# An antibody Fv against an IclR helix-turn-helix protein

The starting design was an antibody Fv that sat across helices, strands and loops of an IclR helix-turn-helix domain-containing protein from Actinomadura. All structures and binding outcomes here came from computation, not experiment.

Target sequence, possibly a single domain: MASEKQSMVRSLQRGLQLMNAVGEQGPVHAKQLARHTGVPLATVYHLLRTLLHDRYVVRLGDGSYVLGPALHAAHGGSTRYAVAAMDAKRCEI

Starting design: VH: EVKLVESGGGLVKPGGSLKLSCTASGITLSKIFISWVRQIPEKRLEWVASISSDSSSSYPDSVKGRFTISRDNVRNILYLQMSSLRSEDTALYYCARLYQKQYWGQGTLVTVSS VL: DIVMTQAAFSNPVTLGTSASISCRSTKSLVNSDGFQYLYWYLQKPGQSPQLLIYQNTIRASGVPDRFSSSGSGTDFTLRISRVEAEDVGVYYCAQFYSRPYTFGGGTKLEIK

Backbone model:
């Protein structure tokens, strides 16, 4: 575990962690993200700045965060699911 | 499969109280933002309460002070405690996750009538 | 509060033709990121609402590409090309840009 952690890019791992948390919990505020992920609040704000810049997340008028359109664009604008029609309706990517 | 099932609706007199429940399976309520939305029969939808993963709650002015959203994380149940009920609160009440990964229950009917 | 306004009925349409449903907000839904925080739902008879489009531009998973939405800050239009019988129901617009979250009154799609 310790050697595995040294080989990972910590900022990328934390960024992905935040995106997953935003997708699961959104609309969600930065303090909530910090609490859920265990990432320090200052680090959450720094990572959110990058995610906002590249539109992987967006901030709403009340200050909460939701997933942004970059994930949709990266998947070519649509996703089809063969597993279940109801699950397809629940997936926003 | 995510499933949300509301219960606890019924007939109540003005000024009365009622507690609604939403039993969730396939999703952990303590980890998500989840809401109550009501629909006056054949009319528009109205957001009435939300609770976040850190238990912060929010309400529109129309129900603030009369309704309380809460959650039992062990049993995975969402609640709406309603008090000082008015005829205007008559509606079908949905438990719902509204944004992106959307799930809605079937609703439970609350009728406030003398 | 942001008020969302819809006409109660659409113009009746023939199956296979296009329909348009309008929605207006009392305040711009354009965020500083350029996106418009408008949402479209369909409620079929006897069912719970289903998300069709979020952020005015993005179809929810499983929604056919014959559904699209356009808008200019306070005026929005849902277009349905090649209307099918399964499209019958009430269409709601909503904003989740700012609390309190608000819905339009719904527009019933009618088939000739």
């Amino acid at each position: 575990m310790a050697s595995e952690k040294q080989s990972m890019v910590r900022s990328l791992q934390r960024g992905l962690q935040l995106m997953n948390a935003v997708g699961e919990q959104g609309p969600v505020h930065a303090k909530q993200l910090a609490r859920h992920t265990g990432v320090p609040l200052a680090t959450v704000y720094h990572l959110l700045r990058t995610l906002l810049h590249d539109r992987y997340v967006v901030r709403l008028g009340d200050g909460s965060y939701v997933l942004g359109p970059a994930l949709h664009a990266a998947h070519g604008g649509s996703t089809r699911y063969a597993v279940a029609a109801m699950d397809a309706k629940r997936c926003e990517i | 499969e995510v499933k949300l099932v509301e219960s606890g609706g019924g007939l109540v007199k003005p000024g009365g109280s009622l507690k609604l429940s939403c039993t969730a399976s396939g999703i952990t309520l303590s980890k998500i933002f989840i809401s109550w939305v009501r629909q006056i029969p054949e009319k528009r939808l109205e957001w009435v309460a939300s609770i976040s993963s850190d238990s912060s709650s929010s309400y529109p002015d129309s129900v603030k002070g009369r309704f309380t959203i809460s959650r039992d994380n062990v049993r995975n149940i969402l609640y709406l405690q309603m008090s000082s009920l008015r005829s205007e609160d008559t509606a079908l009440y949905y438990c719902a996750r509204l944004y992106q990964k959307q799930y809605w229950g079937q609703g439970t009917l609350v009728t406030v009538s003398s | 509060d942001i008020v969302m306004t819809q006409a109660a009925f659409s113009n009746p349409v023939t199956l296979g033709t296009s329909a348009s449903i309008s929605c207006r907000s009392t305040k711009s839904l354009v965020n500083s990121d350029g996106f418009q925080y408008l949402y479209w739902y369909l409620q079929k008879p006897g069912q719970s609402p289903q998300l069709l489009i979020y952020q005015n531009t993005i179809r929810a998973s499983g929604v056919p590409d014959r559904f699209s939405s356009s808008g200019s800050g306070t005026d929005f239009t849902l277009r349905i090309s090649r209307v099918e019988a399964e499209d019958v129901g009430v269409y709601y617009c909503a904003q989740f840009y700012s609390r309190p979250y608000t819905f339009g009154g719904g527009t019933k799609l009618e088939i000739k």

H: and L: mark the binder's heavy and light chains, and residues without a prefix belong to the target. Numbering is sequential along each chain, with no antibody scheme.

The heavy chain covered the stretch from Gly23 to Pro27 and reached Gln32 and Arg35 on a helix, while CDR-H3 also lay against the strand residues Val66 and Leu67. The light chain covered the Val58 to Leu60 strand, the following Gly61 and Asp62 loop, and the helix bearing Pro69 and His72. Each step edited the best design so far, the incumbent.

## CDR-L2 and the helical contacts

Step 1 was L:Ile58Val + L:Ser61Val, which, per the model, probably left recognition of the target intact. In CDR-L2, L:Ile58 had rested on Pro69 and His72, and L:Ser61 on Ala88. Valine shortened the first side chain and made the second nonpolar. The variant could not be placed reliably, so any new contacts were unknown, and the starting design stayed.

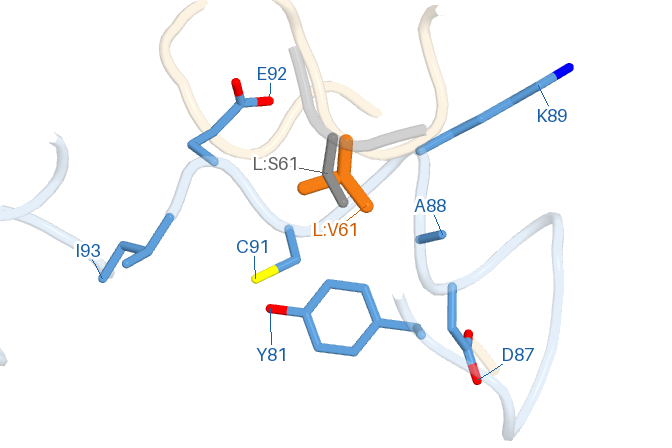
L:Ser61Val is overlaid on the earlier pose near Asp87, Ala88 and Lys89, with the old side chain gray, the new one orange and target residues blue. Each close-up shows one of several predicted models, with close polar atoms joined by dashes; some don't hold up in repeat predictions, and the text doesn't count them.

With H:Ile32His + H:Ser52Lys introduced in step 2, predicted affinity fell. H:Ile32 had only grazed Glu24 and Gln25, whereas H:Ser52 had hydrogen-bonded to Gln32. A long, charged lysine may have fitted poorly where a small hydroxyl had been, but no dependable structure emerged, and the histidine could equally have been responsible.

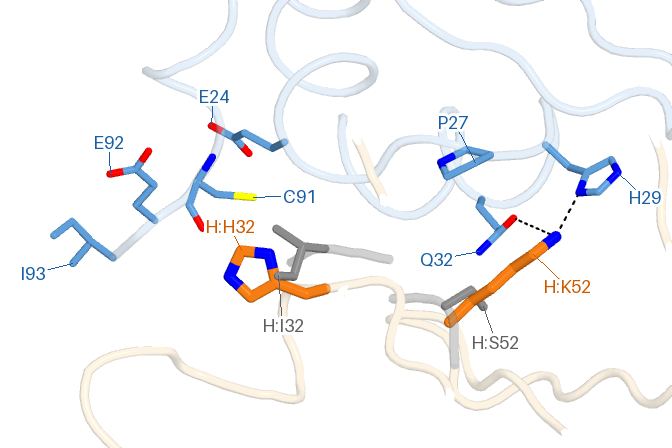
H:Ile32His + H:Ser52Lys is shown with Glu24, Pro27, His29 and Gln32.

## The strands and the Pro27 loop

The computed verdict on step 3, L:Asn31Asp, was a setback. This CDR-L1 asparagine had hydrogen-bonded to the backbone of Arg59. Aspartate has nearly the same shape, but it is charged and lacks the amide's hydrogen-bond donor. Either difference could have hurt beside the strand, although the variant's position was unresolved.

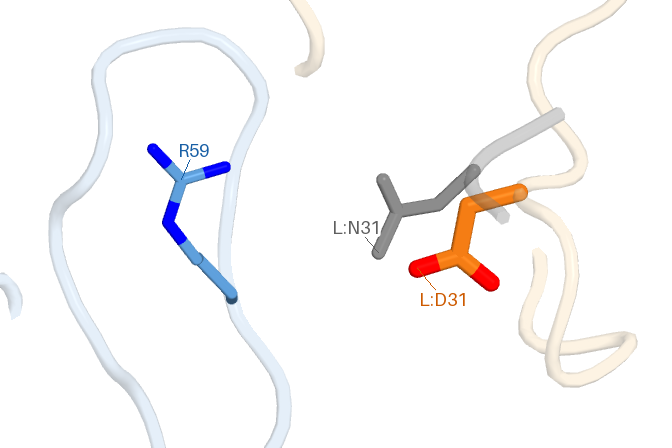
L:Asn31Asp is shown beside Arg59.

With H:Tyr99Val + L:Tyr97Ser in step 4, the binder was expected to bind less avidly. H:Tyr99 in CDR-H3 had leaned on Val66, and L:Tyr97 in CDR-L3 had covered Gly61 while bonding to it backbone to backbone. Removing both rings plausibly left this surface poorly covered. There was no trustworthy complex to check, and neither edit was kept.

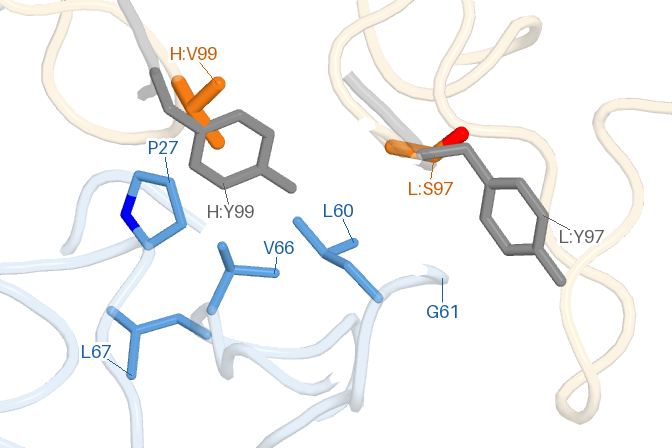
H:Tyr99Val + L:Tyr97Ser is shown among Pro27, Leu60, Gly61 and Val66.

When step 5 put H:Phe33Tyr + H:Ser53Ala into the incumbent, modelled binding improved. The tyrosine in CDR-H1 kept the phenylalanine's seat on Gly26 and Pro27, where glycine and a proline ring offer a good surface for an aromatic face. The alanine in CDR-H2 still touched Gln25 but gave up the serine's hydrogen bond. The binder shifted, and L:Ile58 eased away from Pro69. These contacts did not explain the gain, which belonged to the pair. Both edits were carried forward.

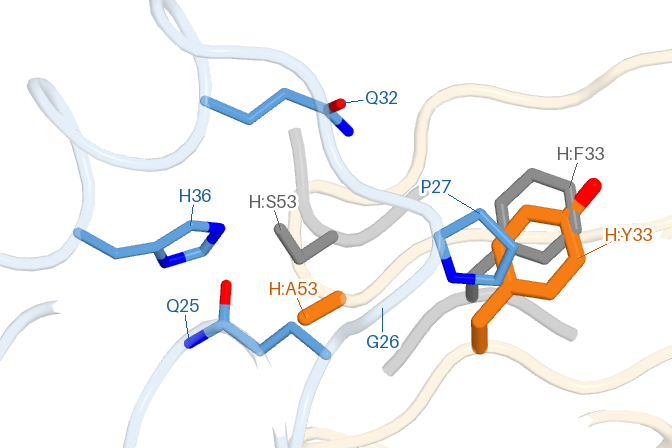
H:Phe33Tyr + H:Ser53Ala is shown with Gln25, Gly26, Pro27 and Gln32.

## CDR-L3 and CDR-H3

Predicted binding with L:Ile58Ala + L:Arg99Ile, step 6, worsened sharply. L:Ile58 was by then only brushing Pro69, but L:Arg99 had a salt bridge to Asp62. Isoleucine cannot pair with a carboxylate, which made that edit the likelier cause. This remained an inference, since the edits came together and the variant had no reliable placement.

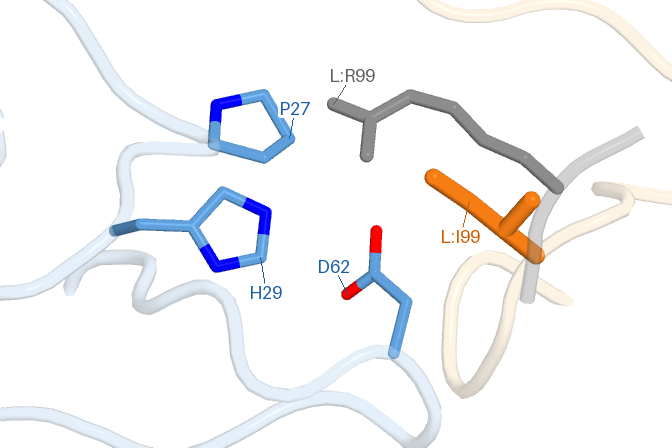
L:Arg99Ile is shown with Asp62, Pro27 and His29.

Per the model, step 7, H:Lys31Gly + H:Arg97Tyr, probably impaired recognition. H:Lys31 had made only glancing contact with Glu24 and Gln25. H:Arg97 had hydrogen-bonded to the backbone of Gly23 and Glu24, near a helix end where exposed carbonyls typically welcome a positive donor. Tyrosine would struggle to reproduce that, though the new arrangement was uncertain.

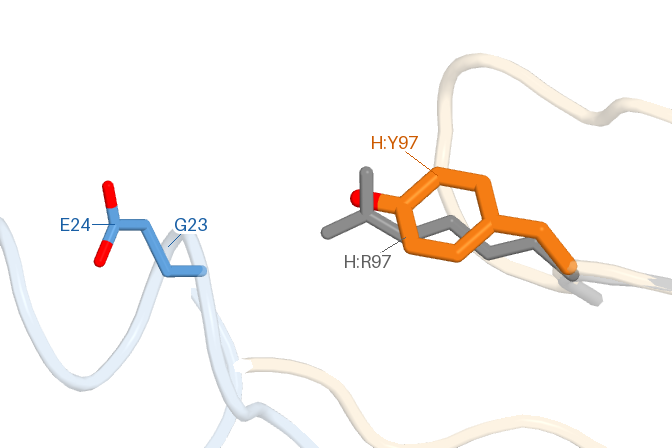
H:Arg97Tyr is overlaid on the earlier pose beside Gly23 and Glu24.

With H:Arg97Gln + H:Gln100Glu + L:Phe35Arg introduced in step 8, computed affinity dropped. The arginine bonded to Gly23 and Glu24 was again replaced. H:Gln100 had lain against Leu67, and L:Phe35 against Arg55, Pro69 and Tyr81. Placing an acid by a leucine, or an arginine by Arg55, could also have been costly. No clear binding mode emerged, and the effects could not be separated.

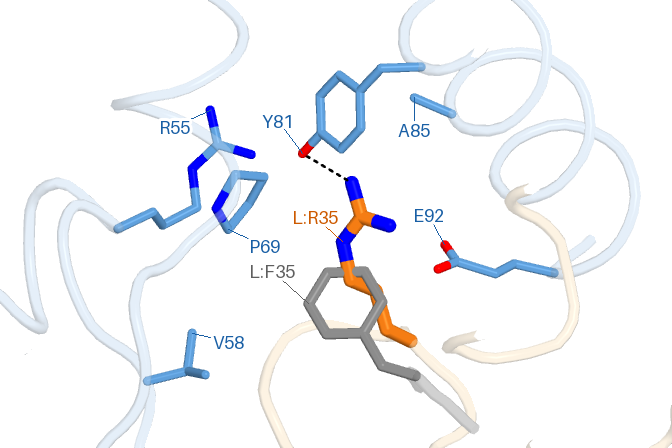
L:Phe35Arg is shown with Arg55, Val58, Pro69 and Tyr81.

Step 9, H:Tyr99Lys + L:Phe96Tyr, amounted to a predicted setback. H:Tyr99 had contacted Val66, while L:Phe96 had scarcely reached Leu60. The variant's geometry was unsettled, but burying a lysine's charge against valine seemed the more obvious penalty. As in step 4, a design without the ring at this CDR-H3 position was dropped.

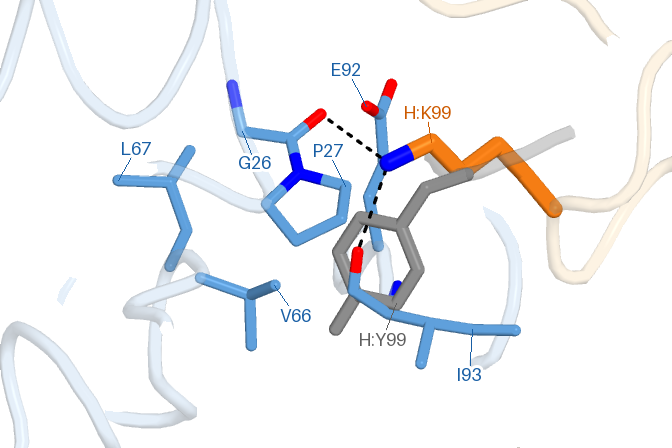
H:Tyr99Lys is shown with Gly26, Pro27, Val66 and Leu67.

With H:Ser56Thr + L:Tyr97His in step 10, the binder was expected to bind far less avidly. H:Ser56 had merely skimmed Gln32, whereas L:Tyr97 had both packing and a backbone hydrogen bond at Gly61. Histidine could make the same backbone bond in principle, but its smaller, more polar ring may have supported that arrangement poorly. The model offered no firm structure to confirm this.

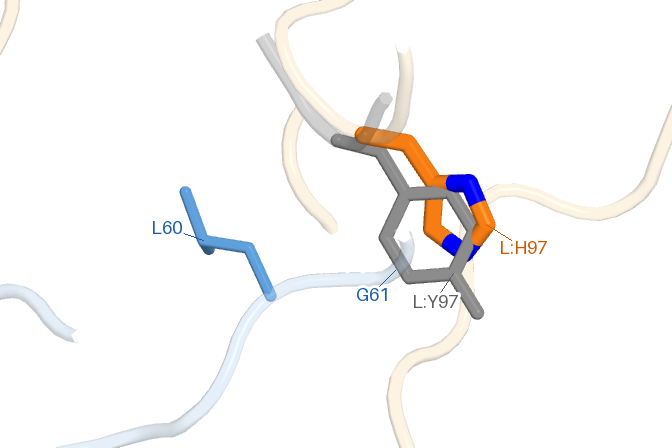
L:Tyr97His is overlaid on the earlier pose next to Leu60 and Gly61.

## The Glu24 edge and the strand backbones

When step 11 brought H:Lys31Arg + H:Ser55Gly + L:Asp33Asn into the incumbent, predicted binding improved. H:Arg31 settled against Glu24, an acid that the lysine had hardly touched. H:Gly55, like the serine, had no steady contact. L:Asp33 had contacted Val58 and bonded through its backbone to Arg55, but the asparagine only brushed Leu52 and Arg55.

The binder also moved. H:Tyr99 reached Leu60, and L:Tyr37 and L:Gln55 gained hydrogen bonds to the backbones of Arg59 and Leu67, respectively. The bonds from H:Ser52 to Gln32 and from L:Asn31 to Arg59 disappeared. Better seating on the strands may have been the benefit, but no single edit could be credited. All three were kept.

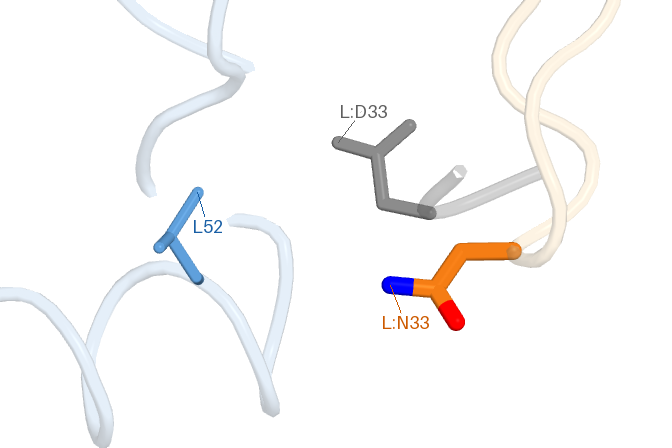
L:Asp33Asn is shown near Leu52, with the old binder overlaid on the new pose.

Modelled binding with L:Gln55Leu + L:Tyr97His, step 12, worsened greatly. Leucine had no polar group to maintain the bond from L:Gln55 to Leu67, and histidine replaced a tyrosine that now covered both Leu60 and Gly61. The complex could not be predicted with confidence. Both designs containing L:Tyr97His had suffered large losses, which cast suspicion on it, although it was never tried alone.

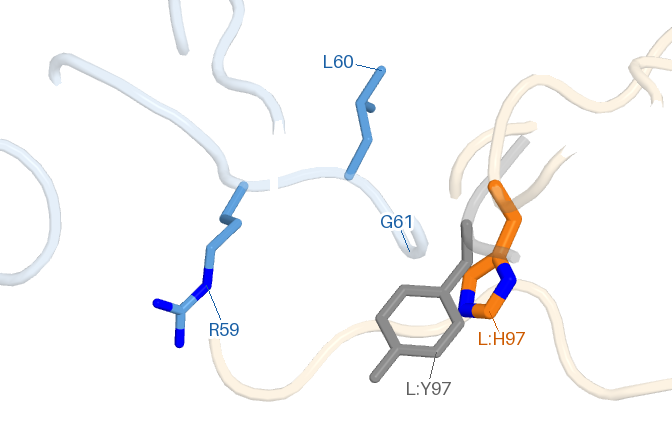
L:Tyr97His is shown with Arg59, Leu60 and Gly61.

## The patch around Pro27, Leu60 and Val66

Per the model, step 13, H:Tyr99Phe, greatly enhanced recognition of the target. Both rings sat against Pro27, Leu60 and Val66, although the binder's position adjusted. This lone edit isolated the removal of a hydroxyl. Those nonpolar side chains offer no hydrogen-bond partner, so phenylalanine probably preserved the packing while avoiding the cost of stripping water from a polar group. The variant became the incumbent.

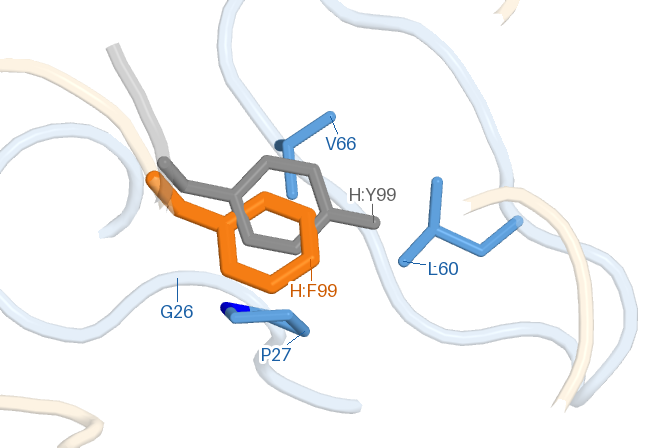
H:Tyr99Phe is shown among Gly26, Pro27, Leu60 and Val66.

With H:Lys101Tyr + L:Tyr37Met introduced in step 14, predicted affinity fell. H:Lys101 had no stable contact by then, and its replacement reached Gly23 and Leu67. L:Met37 stayed against Val58 and Leu60 but lost the tyrosine's bond to the Arg59 backbone.

As the binder shifted, L:Asn31 and L:Ser32 formed hydrogen bonds with Arg59, L:Phe35 met Arg55, and H:Gln100 left Gly23. The added contacts did not rescue the design. Perhaps the L:Tyr37 bond was worth more, or the new CDR-H3 ring disturbed its neighbours. Neither edit was retained.

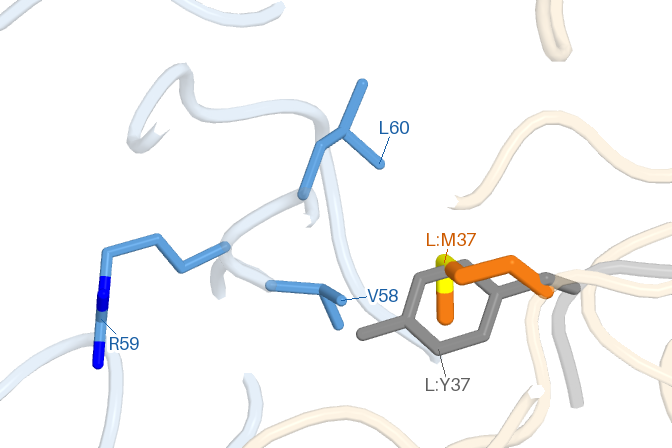
L:Tyr37Met is shown against Val58, Arg59 and Leu60.

The computed verdict on step 15, H:Arg97Lys + H:Phe99Pro + H:Gln100Met, was a major setback. Lysine kept the charge but lacked the branched donor group that had bonded to Gly23 and Glu24. Proline removed the aromatic ring from the nonpolar patch and constrained the backbone, while methionine replaced the glutamine lying on Gly23 and Leu67. CDR-H3 may have lost its shape, though no credible structure was available.

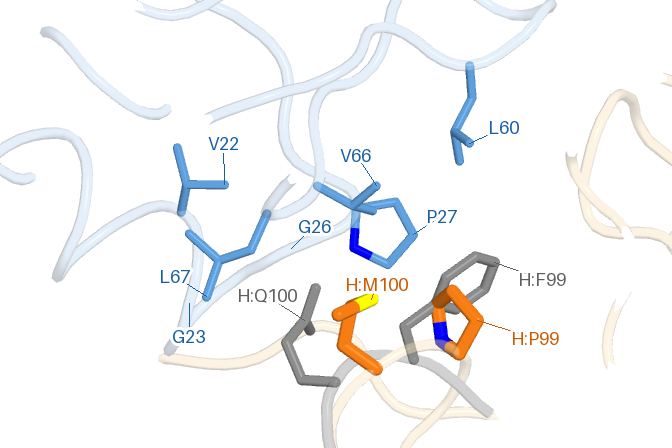
H:Phe99Pro + H:Gln100Met is shown with Gly23, Pro27, Leu60, Val66 and Leu67.

## The Gln32 helix and the heavy-chain rim

With H:Asp54Asn in step 16, the binder was expected to bind much as before. The aspartate in CDR-H2 had packed against Gln32, hydrogen-bonded to it and formed a salt bridge with Arg35. Asparagine kept the Gln32 interactions in a shifted pose but lost the bridge. That charge pair apparently contributed little, as often happens where water competes. The incumbent stayed.

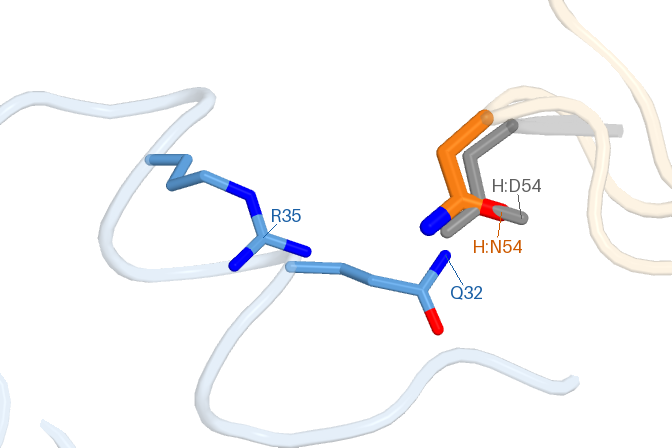
H:Asp54Asn is shown with Gln32 and Arg35.

When step 17 put H:Asp54Ser into the incumbent, modelled binding held steady. Serine still touched Gln32 but made neither the hydrogen bond nor the salt bridge. Together with the asparagine result, this suggested that both polar interactions were dispensable. With no gain from the edit, the aspartate remained.

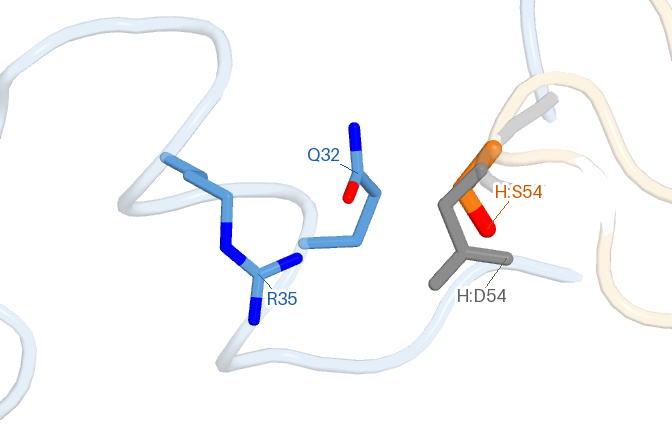
H:Asp54Ser is shown with Gln32 and Arg35.

Predicted binding with H:Thr28Ile, step 18, held. Neither side chain at this CDR-H1 position made lasting contact with the target, even though the pose shifted. The extra nonpolar surface presumably had nothing to rest against, and the edit was not adopted.

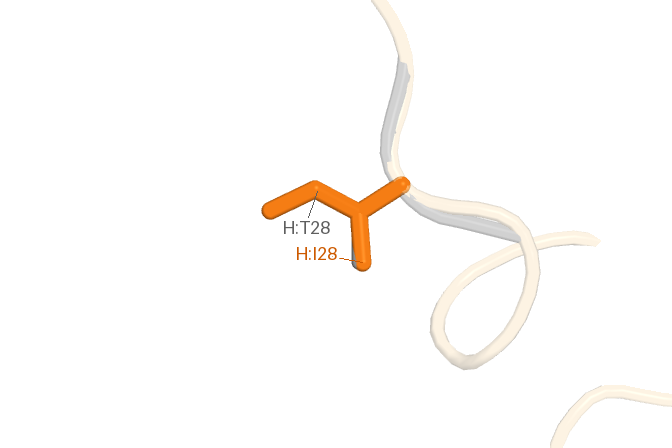
H:Thr28Ile is shown with the old binder overlaid on the new pose and no target residue close enough to draw.

## The whole interface

The best design overall came from step 13 and carried H:Lys31Arg + H:Phe33Tyr + H:Ser53Ala + H:Ser55Gly + H:Tyr99Phe + L:Asp33Asn. It was predicted to bind far better than the start, with a confidently modelled interface.

Final design: VH: EVKLVESGGGLVKPGGSLKLSCTASGITLSRIYISWVRQIPEKRLEWVASISADGSSSYPDSVKGRFTISRDNVRNILYLQMSSLRSEDTALYYCARLFQKQYWGQGTLVTVSS VL: DIVMTQAAFSNPVTLGTSASISCRSTKSLVNSNGFQYLYWYLQKPGQSPQLLIYQNTIRASGVPDRFSSSGSGTDFTLRISRVEAEDVGVYYCAQFYSRPYTFGGGTKLEIK

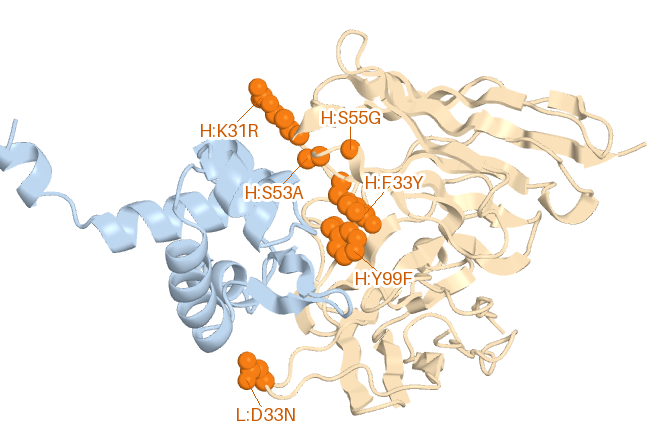
The final complex is shown with the target pale blue, the binder pale orange and side chains that differ from the start as orange spheres.

The predictions most clearly favored a nonpolar aromatic, H:Phe99, against Pro27, Leu60 and Val66. Tyrosine served much less well, and designs with valine, lysine or proline there lost ground, though each carried other edits. Further rings surrounded it in the favored design: H:Tyr33 on Pro27, L:Phe35 on Val58 and Pro69, L:Tyr37 on Val58 and Leu60, and L:Tyr97 on Leu60 and Gly61.

They also favored keeping polar groups that reached the target's backbone, namely H:Arg97 at Gly23 and Glu24, L:Tyr37 at Arg59 and L:Gln55 at Leu67, along with the positive L:Arg99 opposite Asp62. At the edge, a long H:Arg31 by Glu24 and a small H:Ala53 by Gln25 belonged to improved designs. All of these preferences rested on combined edits.

H:Asp54 tolerated small neutral polar replacements, and added hydrophobicity at the rim brought no predicted benefit. The changes to avoid, on the model's evidence, were shrinking the rings over the strands, putting charge against their nonpolar side chains, and giving up the arginines that faced the Gly23 helix end and Asp62.